# Mutations in a minibinder against a short-chain dehydrogenase/reductase

The target was a short-chain dehydrogenase/reductase family oxidoreductase from the Terrabacteria group.

Target sequence: MRFENNVVIVTGASSGVGRAASIMAAKEGAKVYAIARREERLLSLANEIDMLGGKGEIVPVTCDVSKKEDVESLFEKVKNENDKLDVLIANAGVMDNFEPITHCTEENLNRIFDINVKGTFRLFKGAIPLMKDGGAIVATTSIAGIRGGKAGVAYTMSKSAIHGLVRNTAAMYANDKIRCNAVAPGGIATEIMENFSNVDEKGMEVVMRGPKLDKMVATAEEIASNLLFLASDQASNITGQILVSDGGLTNM

Starting binder sequence: GGKTLKDLLEEFREAYEEFREKAEDVVDDNGDESDEDVEEELEEIKEEAFERFEELKKGYENKKLPDYFAHLFKLVVKSYLRQLLKSR

Predicted structure:
């Protein structure tokens, strides 16, 4: 069991990649603090693990990562209930509607940055002091953070900023036995089903110029597996890295 | 025509949900069957969903976006089946 006796935080845990990562980590022995804005989906997650007879557990916590007080309360809870934190999976985030810069409002830019960038900043900042014997941080980012034609401008900027955060954190805390990496997915089936409603047509026309690959849409489980590999001791010599997981789309 | 791209995407989601329900029923009803038998039934349901996506997009002539989203939803179907078969 890769995560036996580990304390793990997973944000964005109510659905998709975060939900899959929470289940997998708990099945491998982790005590998982599963974080999302809405309690009801988190309770169903905890029940699912109990019914499967997994070795770990799910501790549901409601928290809006864009709210400083919520994040502070989360880490106080984890600190009070455990000796240390071992793993942070910083997966919470939101997409834009593929707006190019002239269609992107400052209000939408601010909203995307508050959640994706500042939320991730707060999670890293709160987690590191609790990683007393070292630890691992893995962020879910996007190929939009490395290629210009994969999302709108606000999302692209936000995921690029998180890559800077990952690289800097890995460098600054290397001697503290803290590893920090990202998984940069392409299309993910659950995000497509949940988020594509009011897409900007000009932006989407640019995105669709990319190659058509049979495998360019990943499952949540495939991405969760990548996150947990980087979080595990199997990745002990990997830090500061952005792992692209897009079925080869960006290599075309 | 009064149909929008948003309307088409909603129709695609409804078609996908019908596919998902049928696929889950196949797995639930045939838990003792071989993987080969289950895969054959799922292949038929997949092809029904693909035909449904092709039919739905025909109401949106002269636009490349309906074609792209039909392709994308076919990939969503394939990814769901990939995970469903692994979970058995």
């Amino acid at each position: 069991m890769r995560f036996e006796n580990n304390v793990v935080i997973v944000t964005g845990a109510s659905s998709g990649v975060g939900r899959a990562a929470s289940i997998m980590a708990a099945k491998e022995g982790a005590k998982v603090y599963a974080i999302a804005r809405r309690e009801e989906r988190l309770l169903s997650l905890a029940n699912e693990i109990d019914m499967l007879g997994g070795k770990g557990e799910i501790v549901p916590v409601t928290c809006d990562v864009s709210k400083k007080e919520d994040v502070e309360s989360l880490f106080e809870k984890v600190k009070n209930e455990n000796d240390k934190l071992d793993v942070l999976i910083a997966n919470a985030g939101v997409m834009d509607n593929f707006e190019p810069i002239t269609h992107c409002t400052e209000e939408n830019l601010n909203r995307i940055f508050d959640i994706n960038v500042k939320g991730t900043f707060r999670l890293f900042k709160g987690a590191i002091p609790l990683m007393k014997d070292g630890g691992a941080i893995v962020a879910t980012t996007s190929i939009a953070g490395i290629r210009g034609g994969k999302a709108g401008v606000a999302y692209t900027m936000s995921k690029s900023a998180i890559h800077g955060l990952v690289r800097n954190t890995a460098a600054m805390y290397a001697n503290d036995k803290i590893r920090c990496n990202a998984v940069a997915p392409g299309g993910i089936a659950t995000e497509i089903m949940e988020n594509f409603s009011n897409v900007d047509e000009k932006g989407m026309e640019v995105v669709m110029r990319g190659p058509k690959l049979d495998k360019m849409v990943a499952t949540a489980e495939e991405i969760a597996s990548n996150l947990l590999f980087l979080a595990s001791d199997q990745a002990s010599n990997i830090t500061g890295q952005i792992l692209v997981s897009d079925g080869g789309l960006t290599n075309m | 025509g009064g149909k929008t791209l948003k309307d088409l995407l909603e129709e695609f989601r409804e078609a996908y949900e019908e596919f998902r329900e049928k696929a889950e029923d196949v797995v639930d009803d045939n838990g003792d069957e071989s993987d080969e038998d289950v895969e054959e039934e799922l292949e038929e349901i997949k092809e029904e969903a693909f035909e449904r996506f092709e039919e739905l997009k025909k109401g949106y002539e002269n636009k490349k976006l309906p074609d792209y989203f039909a392709h994308l939803f076919k990939l969503v179907v394939k990814s769901y089946l990939r995970q469903l078969l692994k979970s058995r």

All structures and binding effects described here were computed rather than measured.

## R13Y+L72V

For the binder mutations R13Y+L72V, predicted binding suffered greatly relative to the starting design, which remained the baseline. In helix 1, Tyr13 still lay against target Met193 but hydrogen-bonded to the backbone of target Ile192 instead of Phe196. In helix 3, the shorter Val72 no longer reached Phe196, so both mutations gave up contact with that residue.

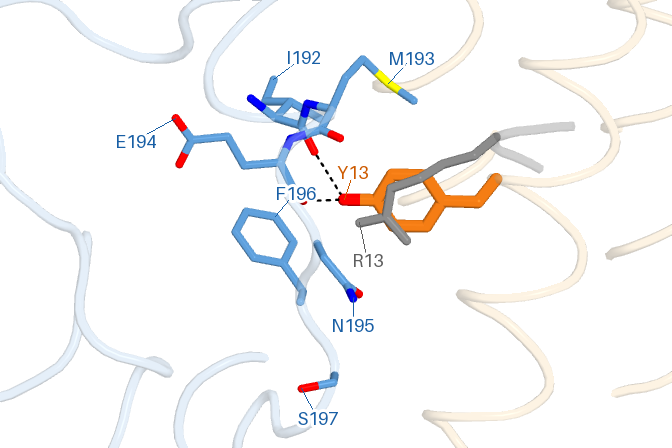
R13Y, with the old side chain in gray, the new one in orange and target residues Ile192 to Ser197 in blue. The close-ups each come from a single predicted structure, whose polar contacts are dashed; the text follows the consensus of the predictions, so the two can differ.

## F69L+V76L

In the modelling, F69L+V76L appeared to compromise binding severely and was discarded. Phe69 in binder helix 3 had touched target Phe196, Val199 and Met204, whereas Leu69 reached only Met204. Leu76 kept valine's partners. Lost hydrophobic coverage was a plausible cause, although crowding by Leu76 could not be excluded.

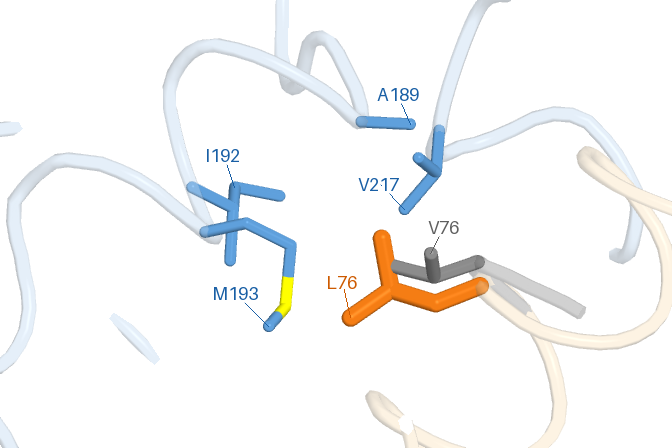
V76L with target Ala189, Ile192, Met193 and Val217.

## K64D+L65Y

With K64D+L65Y introduced, predicted affinity fell, and the baseline stood. In binder helix 3, Asp64 only grazed target Met208, on which the longer lysine had rested. Tyr65 met Met208 but lost leucine's contacts with target Glu201, Met204 and Glu205, suggesting a poorer fit along that target helix.

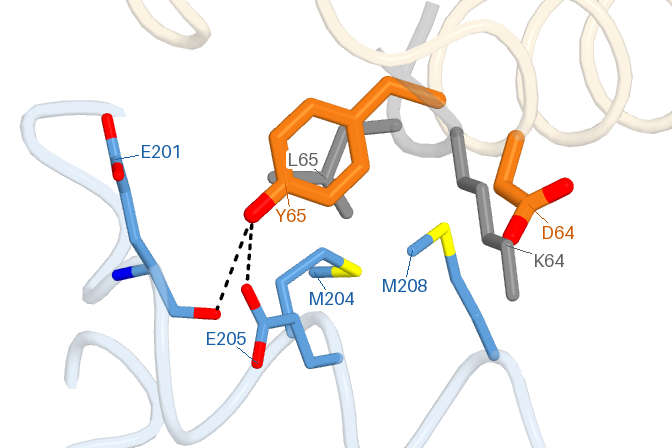
K64D+L65Y with target Glu201, Met204, Glu205 and Met208.

## L65N+R82E

The next variant, L65N+R82E, was predicted to hurt binding badly and was rejected. Binder Asn65 traded leucine's partners for packing and a backbone hydrogen bond at target Met208. Arg82 in binder helix 3 had formed a salt bridge with target Glu222 and a hydrogen bond to the Val217 backbone. Glutamate could supply neither and made no lasting contact.

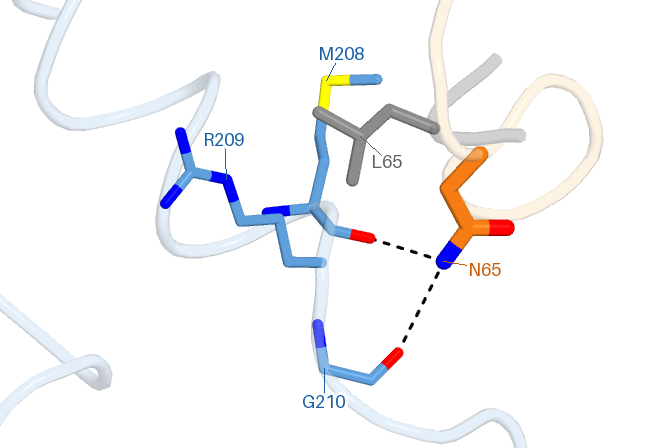
L65N with target Met208, Arg209 and Gly210, the old binder being superposed on the new pose.

## K64Q+Q83S

With K64Q+Q83S, the binder was expected to bind about as before, so the baseline was retained. Binder Gln64 preserved the contact with target Met208, suggesting that side-chain length mattered more than charge there. Ser83 in helix 3 replaced glutamine's packing against target Glu221 with a hydrogen bond and also touched Thr219.

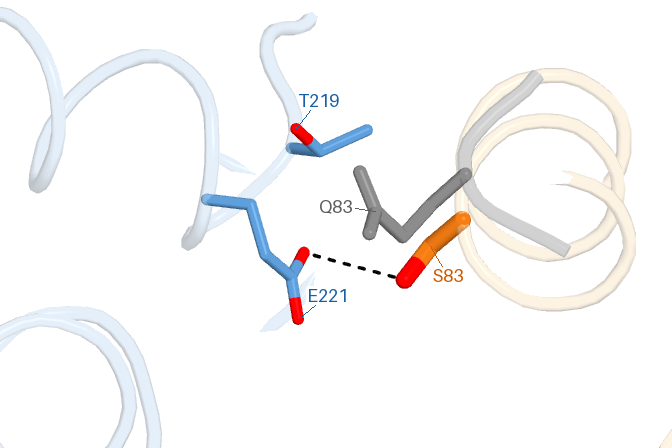
Q83S with target Thr219 and Glu221.

## K6L+K78M

In the case of K6L+K78M, predicted binding suffered heavily, and neither mutation was kept. Binder Lys6 had only brushed target Ser197 and Asn198, and Lys78 target Asp214. Leu6 still grazed Ser197, while Met78 had no persistent partner. These marginal contacts explained little, although binder Phe69 and Leu72 both lost contact with target Phe196.

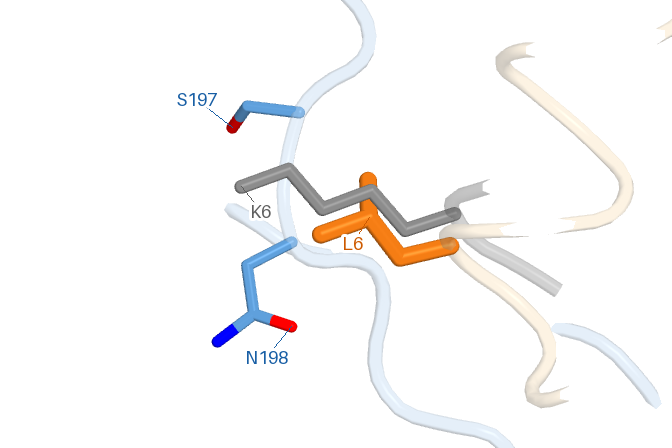
K6L with target Ser197 and Asn198.

## R82K+Q83E

By computation, R82K+Q83E appeared to compromise binding and was dropped. Binder Lys82 retained the salt bridge to target Glu222 but not arginine's hydrogen bond to the Val217 backbone. Glu83 gained a hydrogen bond to target Thr219 while placing a negative charge beside Glu221. Either the lost bond or the repulsion could have been responsible.

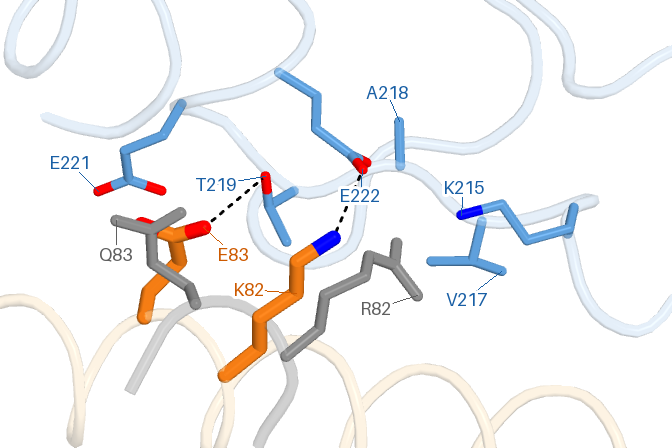
R82K+Q83E with target Lys215, Val217, Thr219, Glu221 and Glu222.

## S79A

With S79A introduced, predicted affinity rose, and this variant became the baseline. Like serine, Ala79 in binder helix 3 only skimmed target Ala189, Val217 and Thr219. Binder Leu65 gained contact with target Met208, but the local contacts did not explain the improvement. Alanine may have helped by favoring the helix or removing a partly buried hydroxyl.

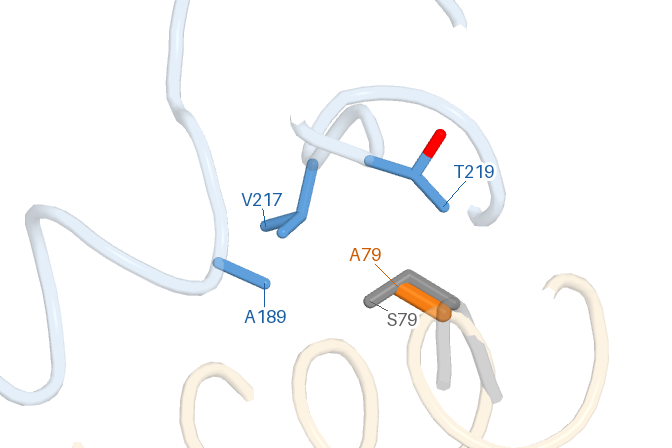
S79A with target Ala189, Val217 and Thr219.

## R13M+A79Y

Next, R13M+A79Y was predicted to hurt binding greatly and was not adopted. Binder Met13 stayed against target Met193 but could not donate arginine's hydrogen bonds to the Met193 and Phe196 backbones. Tyr79 pressed against target Ala189, Thr190 and Thr219. Its bulk may have displaced helix 3, since binder Lys64, Leu65 and Tyr68 each lost a contact.

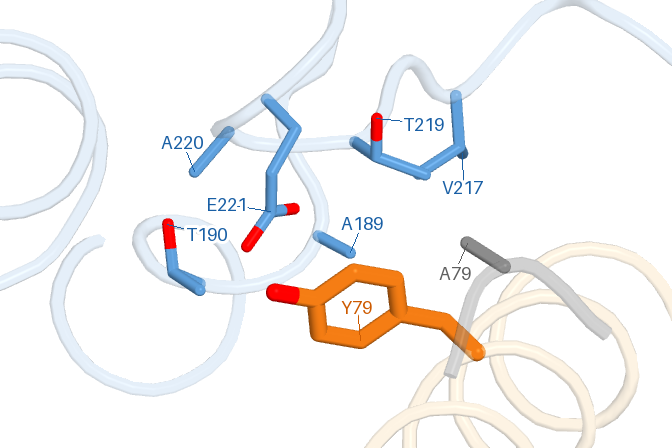
A79Y with target Ala189, Thr190, Val217 and Thr219.

## R13M+R82M

With R13M+R82M, the binder was expected to bind far less avidly, leaving the baseline unchanged. Binder Met13 again lacked both backbone hydrogen bonds. Met82 touched target Thr219 but lost the links to Val217 and Glu222. Nonpolar contact apparently did not compensate for these polar interactions, though the two mutations' shares were unresolved.

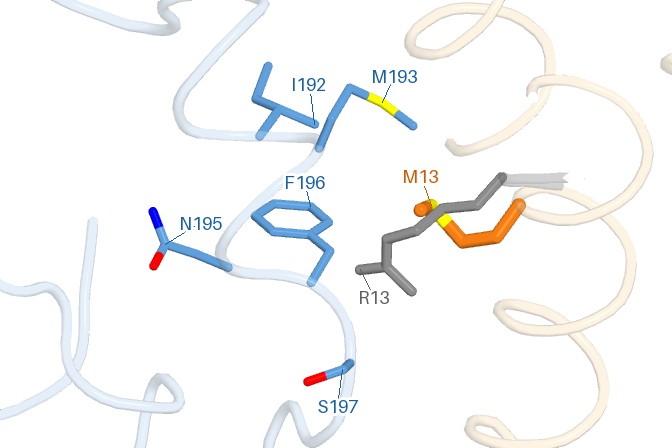
R13M with target Ile192, Met193, Phe196 and Ser197.

## L9I

For L9I, predicted binding was essentially unaffected, and leucine was retained. Leu9 in binder helix 1 had rested on target Ser197, whereas Ile9 only grazed Phe196 and Val199. Gains elsewhere, including binder Phe73 against target Ile192, may have offset this looser fit.

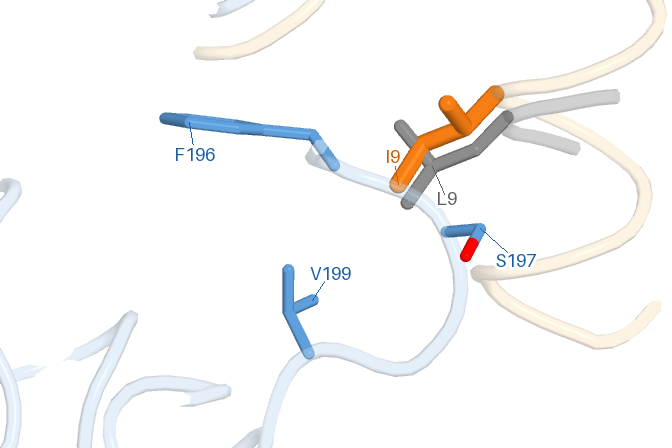
L9I with target Phe196, Ser197 and Val199.

## R13K+K78P

In the models, R13K+K78P appeared to compromise binding severely and was set aside. Binder Lys13 kept the hydrogen bond to the target Met193 backbone but lost that to Phe196. Pro78 gave up a faint contact with target Asp214. Proline lacks a backbone NH and may have distorted helix 3, where binder Arg82 lost its bond to target Val217.

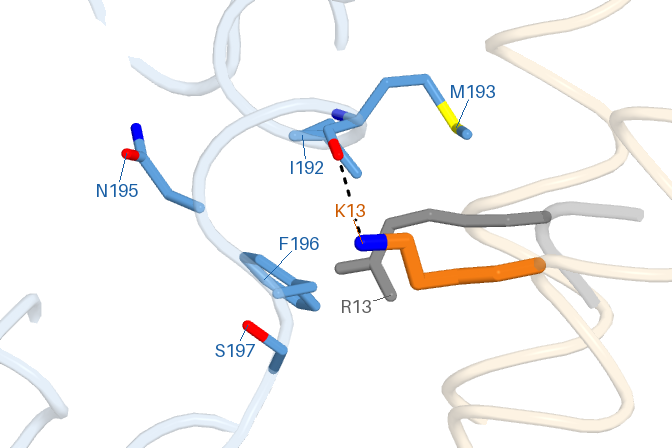
R13K with target Ile192, Met193, Phe196 and Ser197.

## A79Q

With A79Q introduced, predicted affinity fell sharply, so alanine stayed. Binder Gln79 hydrogen-bonded to the target Val217 backbone and lay against Val217 and Thr219. However, binder Val76 lost contact with target Ile192, and Arg13 its packing on Met193. This single mutation suggested that position 79 had too little room for a long side chain.

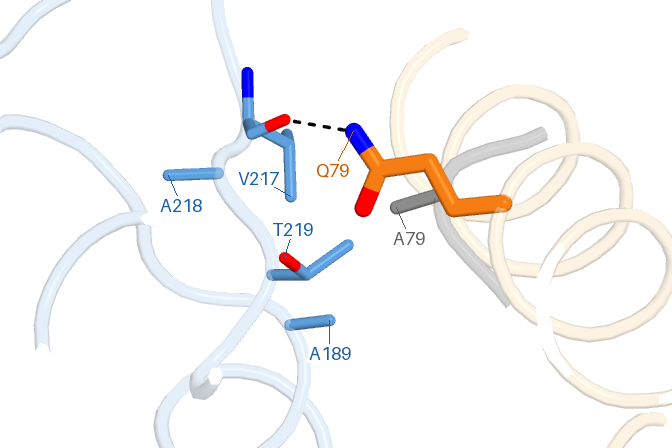
A79Q with target Ala189, Val217, Ala218 and Thr219.

## R13Y

Taken alone, R13Y was predicted to hurt binding and was rejected. Binder Tyr13 added packing against target Phe196 and still bonded to its backbone, but the other hydrogen bond moved from Met193 to Ile192. The rigid, neutral ring may have suited these backbone carbonyls less well than a flexible cation.

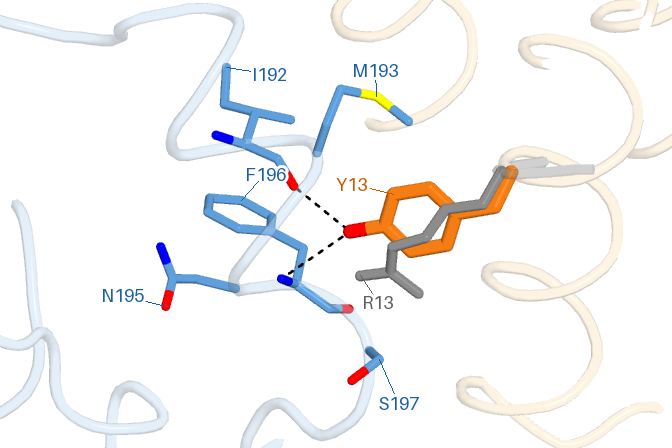
R13Y with target Ile192, Met193, Phe196 and Ser197.

## Y16I+R82E

With Y16I+R82E, the binder was expected to bind much less avidly, and the baseline held. Ile16 in binder helix 1 preserved tyrosine's contact with target Met193. Glu82 lost the bonds to target Val217 and Glu222 and merely brushed Thr219, plausibly repelled by Glu222. Binder Arg13 also lost its hold on target Met193 and Phe196.

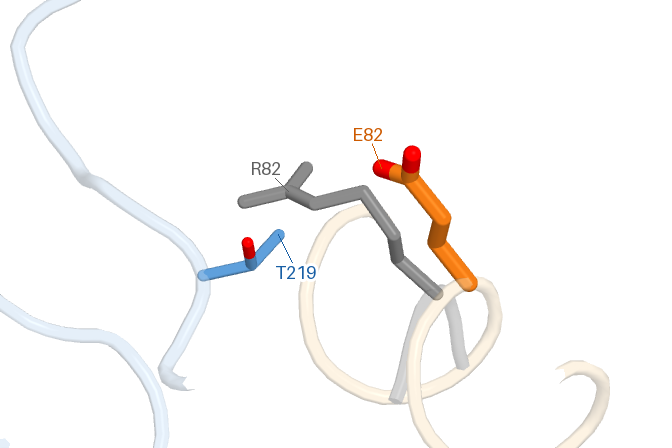
R82E with target Thr219, the old binder being superposed on the new pose.

## R13K+L75N

In the case of R13K+L75N, predicted binding improved, and both mutations joined S79A in the baseline. Binder Lys13 kept both hydrogen bonds to the target Met193 and Phe196 backbones and added packing against Phe196. In helix 3, Leu75 had lain against target Asp214, Met216 and Val217. Asn75 still touched Val217 and hydrogen-bonded to the backbones of the other two, suggesting that an amide suited this loop. Neither mutation was tested alone.

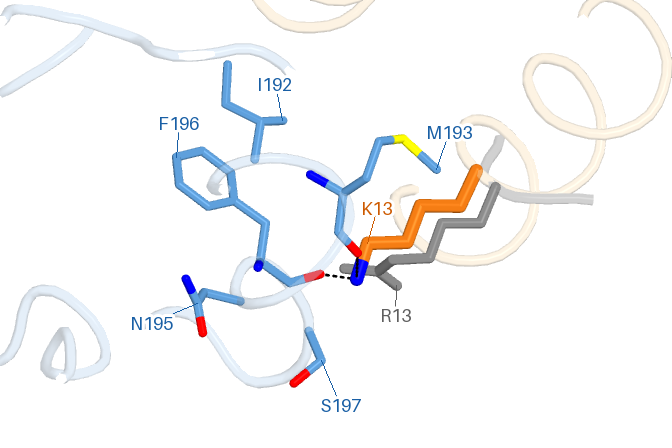
R13K with target Ile192, Met193, Phe196 and Ser197.

## D32G+R82K

By computation, D32G+R82K appeared to compromise binding and was discarded. Position 32, in a binder loop, had no stable target contact before or after. Binder Lys82 kept the salt bridge to target Glu222 but lost the Val217 hydrogen bond and the packing on Lys215. These losses offered the more direct explanation, although glycine could have loosened the fold.

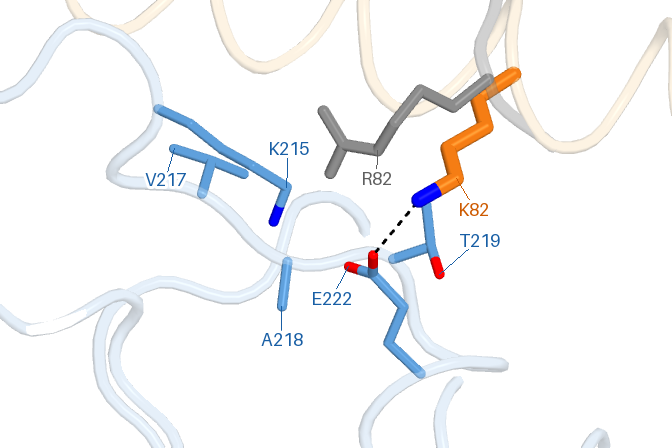
R82K with target Lys215, Val217, Thr219 and Glu222.

## L5F

With L5F introduced, predicted affinity fell, and leucine was kept. Phe5 in binder helix 1 touched the same target residues, Val199 and Glu201. Binder Tyr60 lost its hydrogen bond to Glu201, suggesting that the larger ring disturbed its surroundings.

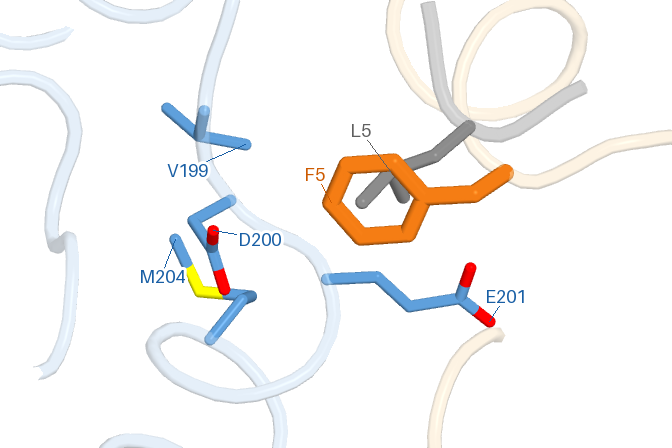
L5F with target Val199, Asp200, Glu201 and Met204.

## Final design and target preferences

The best design carried R13K+L75N+S79A. It was predicted to bind better than the starting design, and its interface was modelled with confidence.

Final binder sequence: GGKTLKDLLEEFKEAYEEFREKAEDVVDDNGDESDEDVEEELEEIKEEAFERFEELKKGYENKKLPDYFAHLFKNVVKAYLRQLLKSR

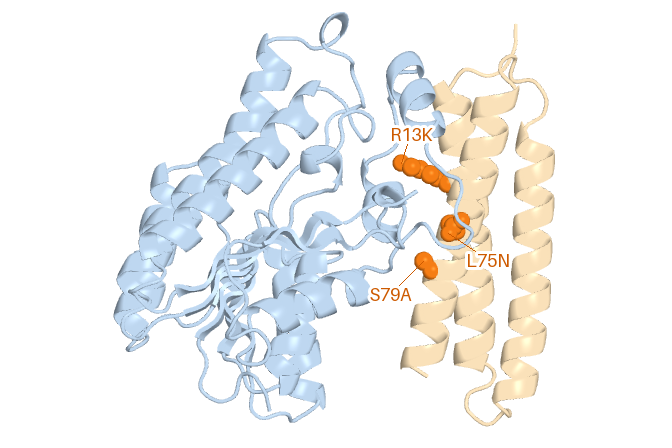
The final complex, with the target in pale blue, the binder in pale orange and side chains differing from the start as orange spheres.

The predictions favored hydrophobic coverage of target Ile192, Met193, Phe196, Met204 and Met208, supplied largely by binder Leu65, Tyr68, Phe69, Leu72, Phe73 and Val76. Leucine was preferred to phenylalanine at binder position 5. Position 79 favored alanine, and a longer side chain fared poorly even when it added contacts.

Around this core, the models favored hydrogen-bond donors facing the target backbone: lysine or arginine at binder position 13 for target Met193 and Phe196, and Asn75, seen only alongside Lys13, for Asp214 and Met216. Binder Arg82 engaged both target Val217 and Glu222, and every variant replacing it fared worse, though each carried a second mutation. On the same paired evidence, the predictions argued against shrinking binder residues 69 and 72, placing acidic residues opposite target Glu221 and Glu222, or putting proline within helix 3.